# Mutating a nanobody against a PadR domain protein

The target is a transcription regulator PadR N-terminal domain-containing protein from Actinomycetes.

Target sequence: MTEKPRFPASWQRAVLPLLLLDQLAAGPAHGYAIAKALESRGFDPFKGATLYPALAKLESSGAVSTTWEEGQGGPGRKVYELTSSGRAELADHKRLFSDFAKLAGS

Starting nanobody, numbered sequentially along the chain: EVQLVESGGGLVQPGGSLTLSCAASGSLLDLVALAWYRQAPGKKRELVAGIIGDSDTRYMDSVKGRFTISRDNAKNSVYLQMNSLRAEDTAVYYCAASEWEDLSDFEYWGQGTLVTVSS

Predicted structure:
């Protein structure tokens, strides 16, 4: 029997910004790699159309930055990277989420 | 599943213009990257123009200033406006689409439309 997602989809969508920051703490990545890494950890599959607006919001707030990774003789892919502001936000929000989970589950 | 169907190819003289259209069977809103590729006889397929989202466009050097890619989400269509056409633009042109921000790896491809630039 295939493992099912263990958490409500609405919870996963609500914390998606935190999941994105956490995934980028491991290094720069393009959107497909981020989505696959989250899926491999047991989260619901996120479509690019859901993932990219969330990444754009983080970029707009200064938490992530983007570059183009040039391909051989042609166009490449957009790569996201955590900024120092994003690392601080990640650390703070991980702590807040831990506190929230203790409070909501007590 | 998305099906892509190109149209608008044909015979045109050097210096002429042509507009290629690509109709998608599904909503373009789930397709983040859209592109036109071309393949001339005996050559590798190469990216001509790409668009990420609604306005982030990229072009191969030889077509910059002459070709324009655009998307119309309401009509589920992608366009390539080709101006100042040259003999070296002769090729089969393919529409491609992806759910991801990647202009080098596309999930969906059209069947192609032939453009011939000849006097």
């Amino acid at each position: 029997m295939t493992e099912k997602p263990r958490f409500p989809a609405s919870w996963q969508r609500a914390v998606l910004p935190l999941l994105l920051l956490d995934q980028l703490a491991a290094g720069p990545a393009h959107g497909y790699a981020i989505a696959k890494a989250l899926e491999s950890r047991g989260f619901d599959p996120f479509k690019g159309a859901t993932l990219y607006p969330a990444l754009a919001k983080l970029e707009s707030s200064g938490a992530v930055s983007t570059t183009w990774e040039e391909g051989q003789g042609g166009p490449g892919r957009k790569v996201y990277e955590l900024t120092s502001s994003g690392r601080a936000e990640l650390a703070d929000h991980k702590r807040l989420f831990s506190d929230f989970a203790k409070l909501a589950g007590s | 599943e998305v099906q892509l169907v190109e149209s608008g190819g044909g015979l045109v003289q050097p210096g002429g213009s042509l507009t290629l259209s690509c109709a998608a069977s599904g909503s373009l809103l789930d397709l983040v990257a859209l592109a036109w590729y071309r393949q001339a006889p005996g050559k590798k397929r190469e990216l001509v123009a790409g668009i990420i989202g609604d306005s982030d466009t990229r072009y191969m050097d030889s077509v910059k200033g002459r070709f324009t890619i655009s998307r119309d989400n309401a009509k589920n269509s992608v366009y390539l406006q080709m101006n100042s056409l040259r003999a070296e633009d002769t090729a089969v042109y393919y529409c491609a689409a992806s759910e991801w921000e990647d202009l080098s790896d596309f999930e969906y491809w059209g069947q192609g439309t032939l453009v011939t630039v000849s006097s």

All structures and binding effects here are computed rather than measured, so they may be mistaken.

## Step 1: R58V + E101F

Should R58V + E101F be avoided? Yes, predicted binding drops sharply, and the starting design remains the incumbent, the best so far.

The binder's R58, in CDR2, rests against target W68. Its E101, in CDR3, hydrogen bonds with target Y52 and Y80 and pairs backbone to backbone with K78. The mutant cannot be placed reliably on the target, so its contacts cannot tell us which mutation is responsible.

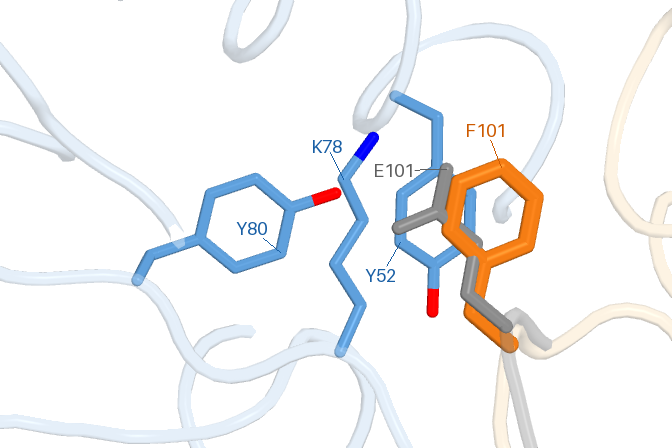
E101F beside target Y52, K78 and Y80, with the old side chain gray, the new one orange and target residues blue. Here and below, any dashes link polar atoms that lie close in one sampled model; the text goes by what most predictions agree on, which may be fewer bonds.

## Step 2: E107D

If the incumbent acquires E107D, which way does binding move? Probably nowhere: the prediction stays flat, and the mutation is dropped. This shortens an acidic CDR3 side chain, and neither version makes lasting contact with the target.

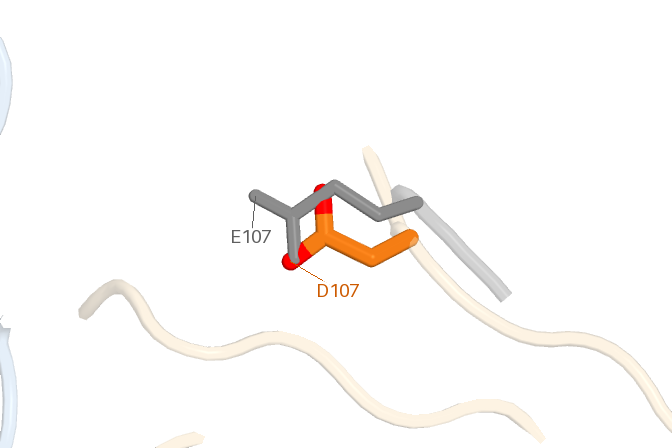
E107D, with no target residue near enough to draw.

## Step 3: E101F + L103S

Does E101F + L103S strengthen binding? No, it is predicted to weaken it, so the incumbent stays.

The binder's L103 lies against target W68 and P75 and forms a backbone hydrogen bond with G76. Serine would offer those rings much less hydrophobic surface, but the mutant has no dependable binding mode, and E101F could also be responsible.

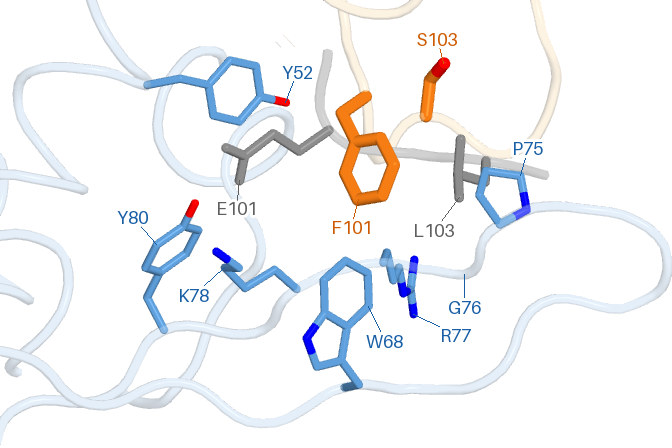
E101F + L103S among target Y52, W68, P75, G76, R77, K78 and Y80.

## Step 4: E101P

Is E101P likely to hurt the interaction? Yes, modelled binding falls, and the mutation is set aside.

Proline still touches target Y52, but the hydrogen bonds to Y52, K78 and Y80 disappear. With its constrained ring and no backbone NH, proline is plausibly a poor partner for the target strand carrying K78.

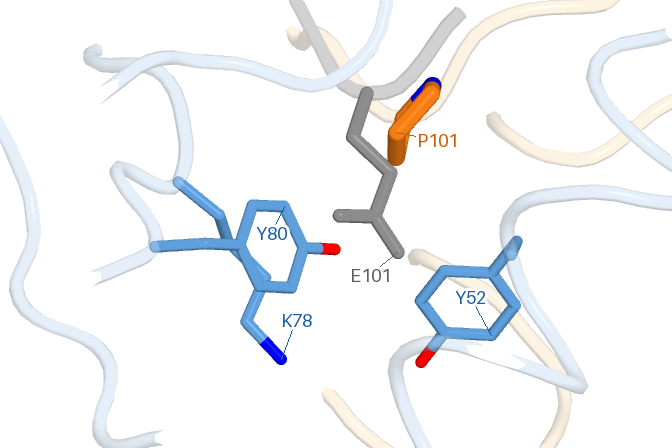
E101P with target Y52, K78 and Y80.

## Step 5: E101A + D105N

Should we steer clear of E101A + D105N? No, predicted binding improves greatly, and this becomes the incumbent.

Alanine keeps the backbone pairing with target K78 and still touches Y52, while giving up the hydrogen bonds to Y52 and Y80. Elsewhere, binder I52 replaces W100 against target Y52, and binder S104 gains a hydrogen bond to the backbone of target G76. CDR3 position 105 has no stable contact before or after. This step alone cannot divide the credit.

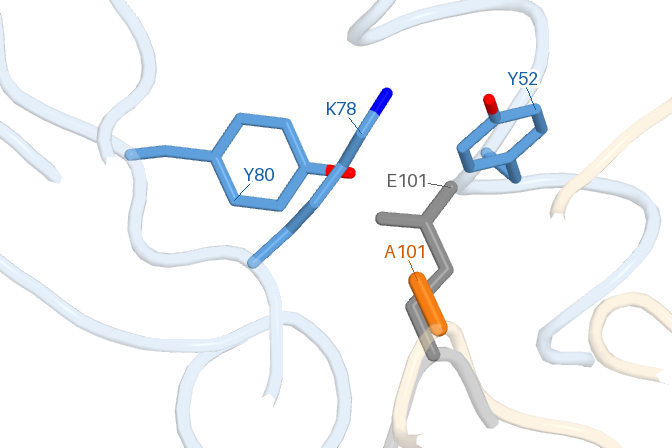
E101A with target Y52, K78 and Y80.

## Step 6: A101E

Suppose the incumbent takes on A101E: where does binding go? It is expected to stay about level, so alanine remains.

Glutamate restores the hydrogen bonds to target Y52 and Y80 without evident benefit. This variant differs from the start only by D105N, which therefore appears to drive the previous gain. Removing that charge might help the loop settle, though no direct contact explains it.

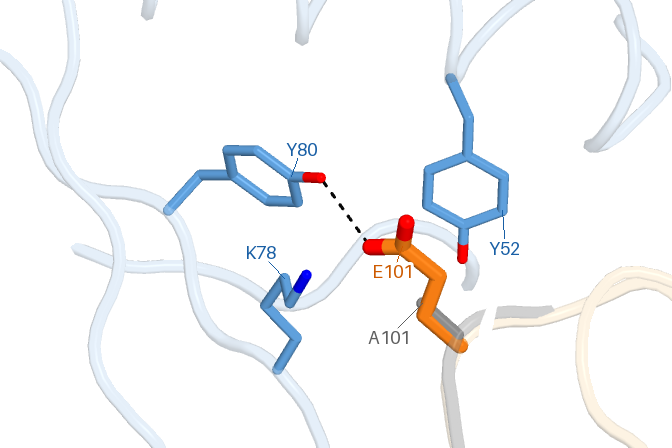
A101E with target Y52, K78 and Y80.

## Step 7: D30F + R58I

Does D30F + R58I tighten binding? No, computed binding is far weaker, and the pair is discarded.

Position 30, in CDR1, only grazes target A49 either way. Isoleucine at 58 loses arginine's contact with target W68, and binder S104 loses its bond to target G76. That makes R58I the likelier culprit, although it is not isolated here.

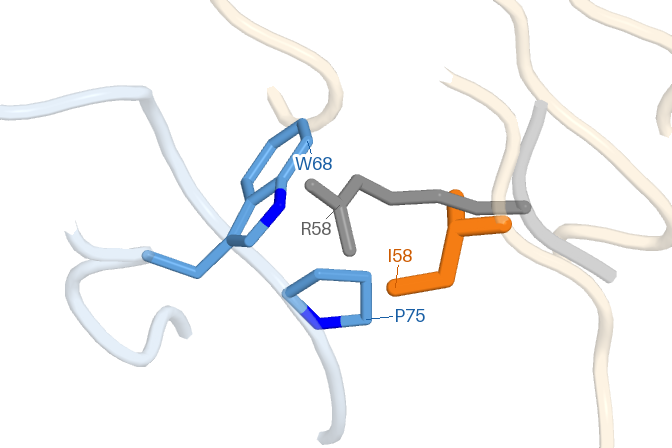
R58I near target W68 and P75.

## Step 8: S104G

Would S104G harm the interaction? Yes, the prediction worsens, and serine stays.

The binder's S104 hydrogen bonds to the backbone of target G76, whereas glycine merely brushes P75 and G76. Lost contact and a more flexible CDR3 could both contribute.

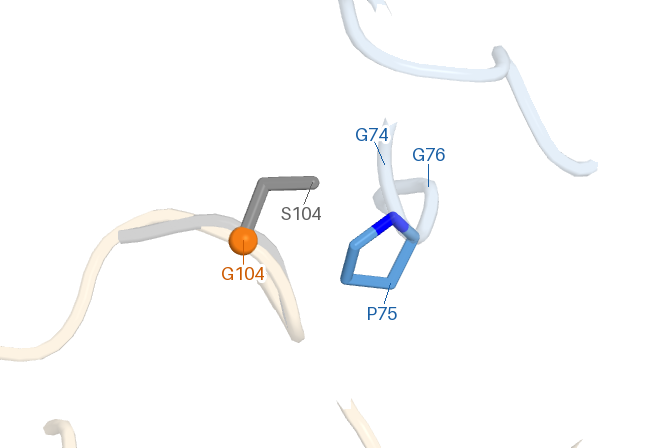
S104G beside target G74, P75 and G76.

## Step 9: V32I + S104G

Is V32I + S104G one to avoid? Yes, predicted binding falls steeply, and neither mutation is kept.

In CDR1, isoleucine retains valine's contact with target Y52 and also reaches G48, while glycine again loses the bond to target G76. The drop exceeds that of S104G alone, suggesting that extra bulk at 32 fits poorly despite the added contact.

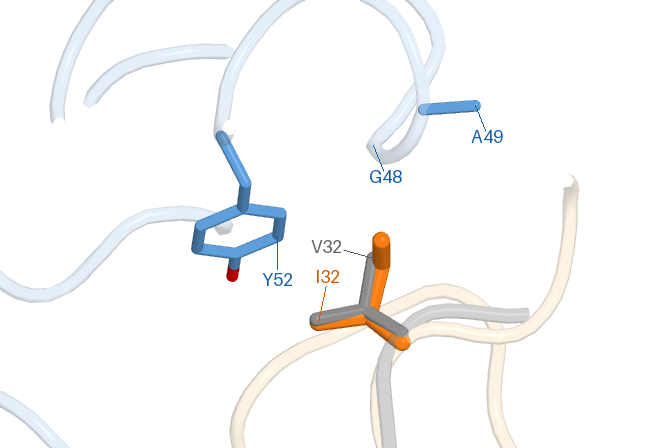
V32I with target G48, A49 and Y52.

## Step 10: R58L

Which way would R58L move binding? Far downward, by prediction, so the incumbent holds.

Leucine settles against target P75 instead of W68, and the bond from binder S104 to target G76 disappears. Arginine's long side chain ends in a flat group well suited to lying on tryptophan, which a branched aliphatic residue apparently cannot replace.

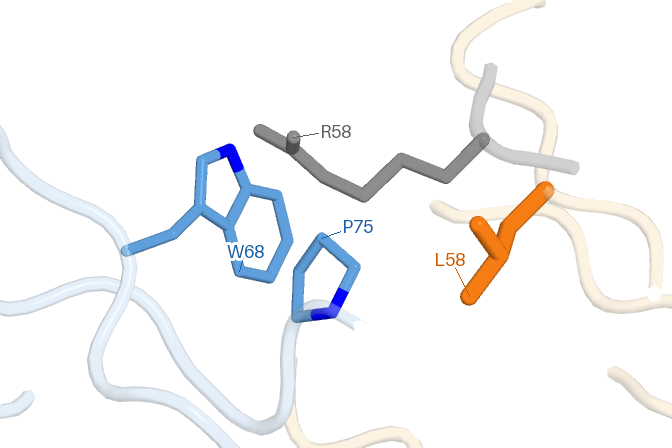
R58L near target W68 and P75.

## Step 11: R58L + D102E

Does R58L + D102E improve binding? No, modelled binding is much weaker, and the pair is left behind.

Leucine again trades target W68 for P75, and binder A101 and S104 each lose contact they had with the target. CDR3 position 102 touches target R77 with either acid. Since R58L already does heavy damage alone, the effect of D102E is unclear.

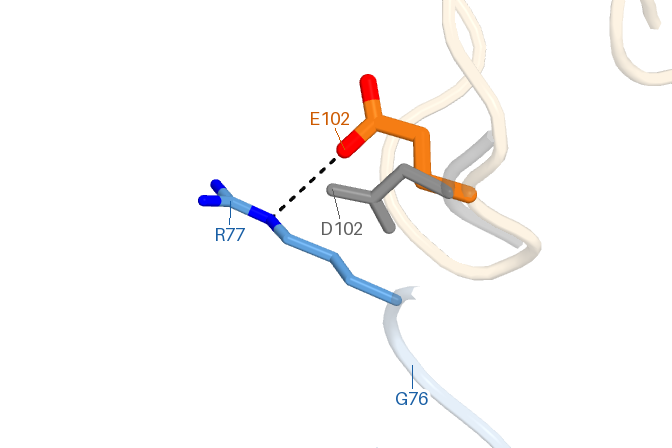
D102E beside target G76 and R77.

## Step 12: R58H + S98T

Is R58H + S98T likely to damage the interaction? No, it is predicted to help, and both mutations join the incumbent.

Histidine preserves the contact with target W68, consistent with a preference for a flat group there. CDR3 position 98 has no persistent target contact in either form, and binder S104 loses its bond to target G76. The contacts do not explain the gain or say which mutation supplies it.

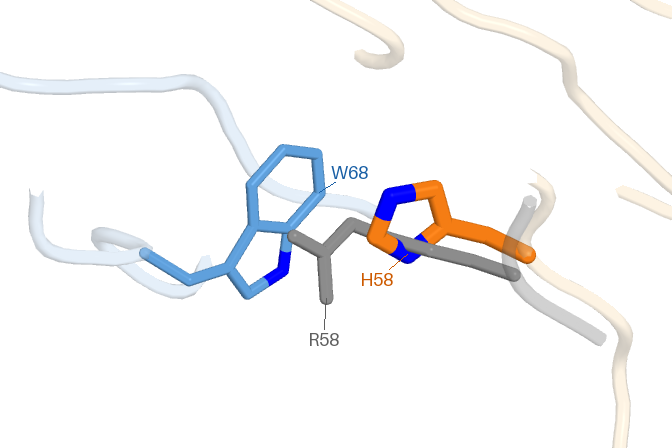
R58H beside target W68.

## Step 13: E99S + W100S

Should E99S + W100S be avoided? Yes, computed binding plunges, and the incumbent is unchanged.

In CDR3, E99 lies against target K47 and G48 and hydrogen bonds to the G48 backbone. The binder's W100 spans target G31, Y32, A35, K47 and G48. Two small serines probably cannot cover this largely helical patch. No reliable complex emerges, and the separate effects are unknown.

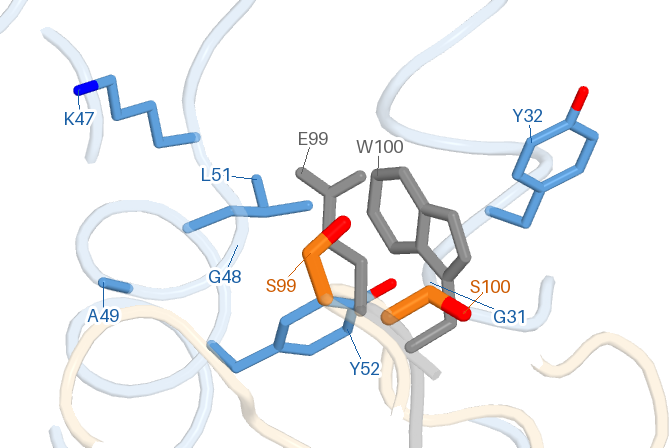
E99S + W100S among target G31, Y32, K47, G48, A49, L51 and Y52.

## Step 14: I52V

If the incumbent picks up I52V, where does binding head? Upward, the prediction says, and valine is carried forward.

This smaller CDR2 residue keeps touching target Y52 and W68 but lets go of K78. Binder H58 and L103 gain contact with target P75, and binder S104 with target G76. Trimming the side chain may let these neighbours sit closer, outweighing the loss of binder D56's salt bridge to target K78 and binder L47's contact with target P75.

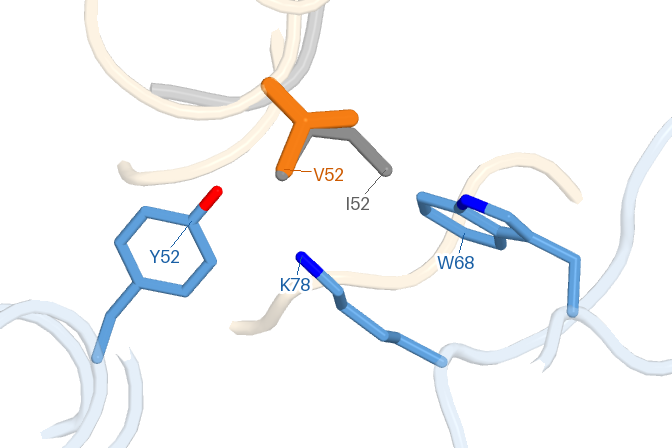
I52V with target Y52, W68 and K78.

## Step 15: V32E

Does V32E make binding stronger? No, it is expected to weaken, so valine stays.

Glutamate still meets target Y52, but binder V52 loses that tyrosine, and binder E99 and W100 lose their packing against target K47 and G48 respectively. New contacts, including a salt bridge from binder D56 to target K78, do not compensate. A charge may be costly where valine offers a nonpolar surface.

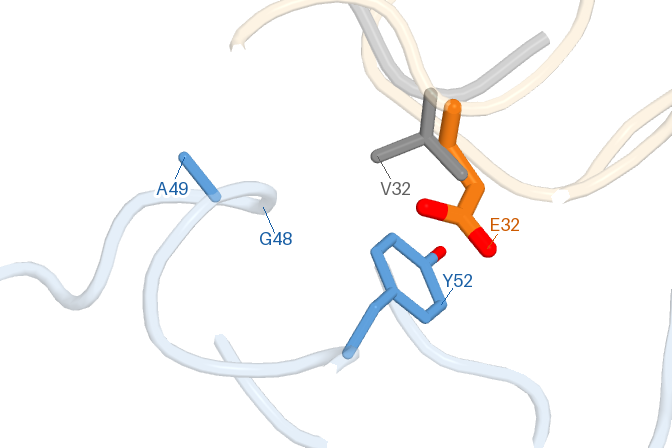
V32E with target G48, A49 and Y52.

## Step 16: D30Y + A101Y

Might D30Y + A101Y hurt the interaction? Yes, the predicted loss is large, and neither is adopted.

Binder Y30 has no lasting target contact. Binder Y101 keeps the backbone pairing with target K78 and adds a backbone hydrogen bond to Y52, yet binder V52 loses target Y52, and binder E99 no longer rests on target K47 and G48. A bulky ring at 101 may displace its neighbours, though D30Y could contribute.

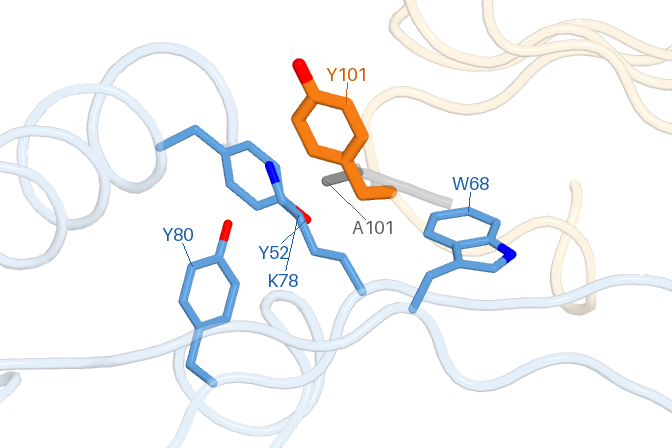
A101Y among target Y52, W68, K78 and Y80.

## Step 17: D102Q

Should we pass on D102Q? Yes, modelled binding declines, and aspartate is retained.

Glutamine still touches target R77, but binder A101 and S104 lose their packing against target K78 and G76 respectively, even as binder D56 regains its salt bridge. Aspartate forms a salt bridge with target R77 in the starting design, so its charge may matter.

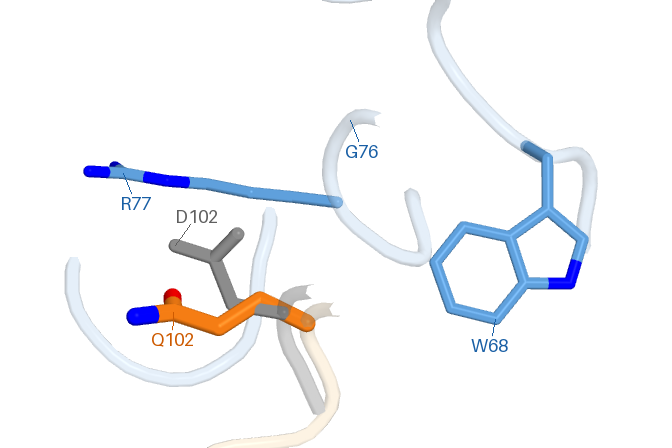
D102Q with target W68, G76 and R77.

## Step 18: L29S + H58R

With L29S + H58R added, which way does binding go? Sharply down in the prediction, so the incumbent stands.

CDR1 position 29 only skims target A49 in either form. Arginine keeps target W68 but loses histidine's contact with P75, which binder L47 picks up. This fits a preference for histidine, but losing leucine could also unsettle CDR1.

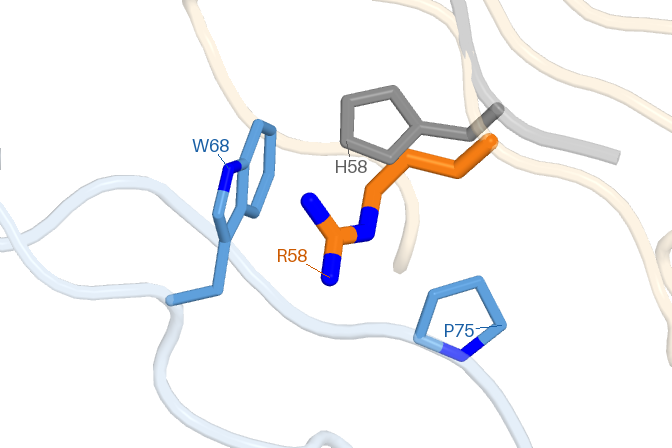
H58R near target W68 and P75.

## What this target wants from a binder

The best design carries I52V + R58H + S98T + E101A + D105N. It is predicted to bind far better than the start, with a confidently modelled interface.

Final sequence: EVQLVESGGGLVQPGGSLTLSCAASGSLLDLVALAWYRQAPGKKRELVAGIVGDSDTHYMDSVKGRFTISRDNAKNSVYLQMNSLRAEDTAVYYCAATEWADLSNFEYWGQGTLVTVSS

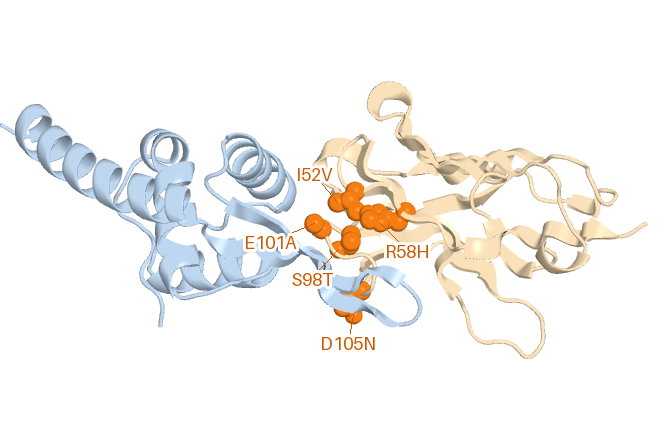
The final complex, with the target pale blue, the binder pale orange and side chains that differ from the start as orange spheres.

The predictions favor an interface carried mainly by CDR3. The binder's acidic E99 and large aromatic W100, tested only together, cover the target patch around Y32, K47 and G48. Binder positions 101 and 103 pair with the backbone of target K78 and G76, with alanine or glutamate serving at 101 and leucine at 103 lying against target W68 and P75. Aspartate is favored over glutamine at 102, serine over glycine at 104, and asparagine over aspartate at 105, despite its lack of steady contact.

Around that loop, the predictions favor compact, nonpolar valines at binder positions 32 and 52 against target Y52, and a flat side chain at 58 against target W68, histidine in the best design.

They disfavor proline at 101, glutamate at 32 and branched aliphatic residues at 58. Large aromatics at 101, isoleucine at 32 and serines at 99, 100 or 103 also look risky, although each appears only alongside another mutation.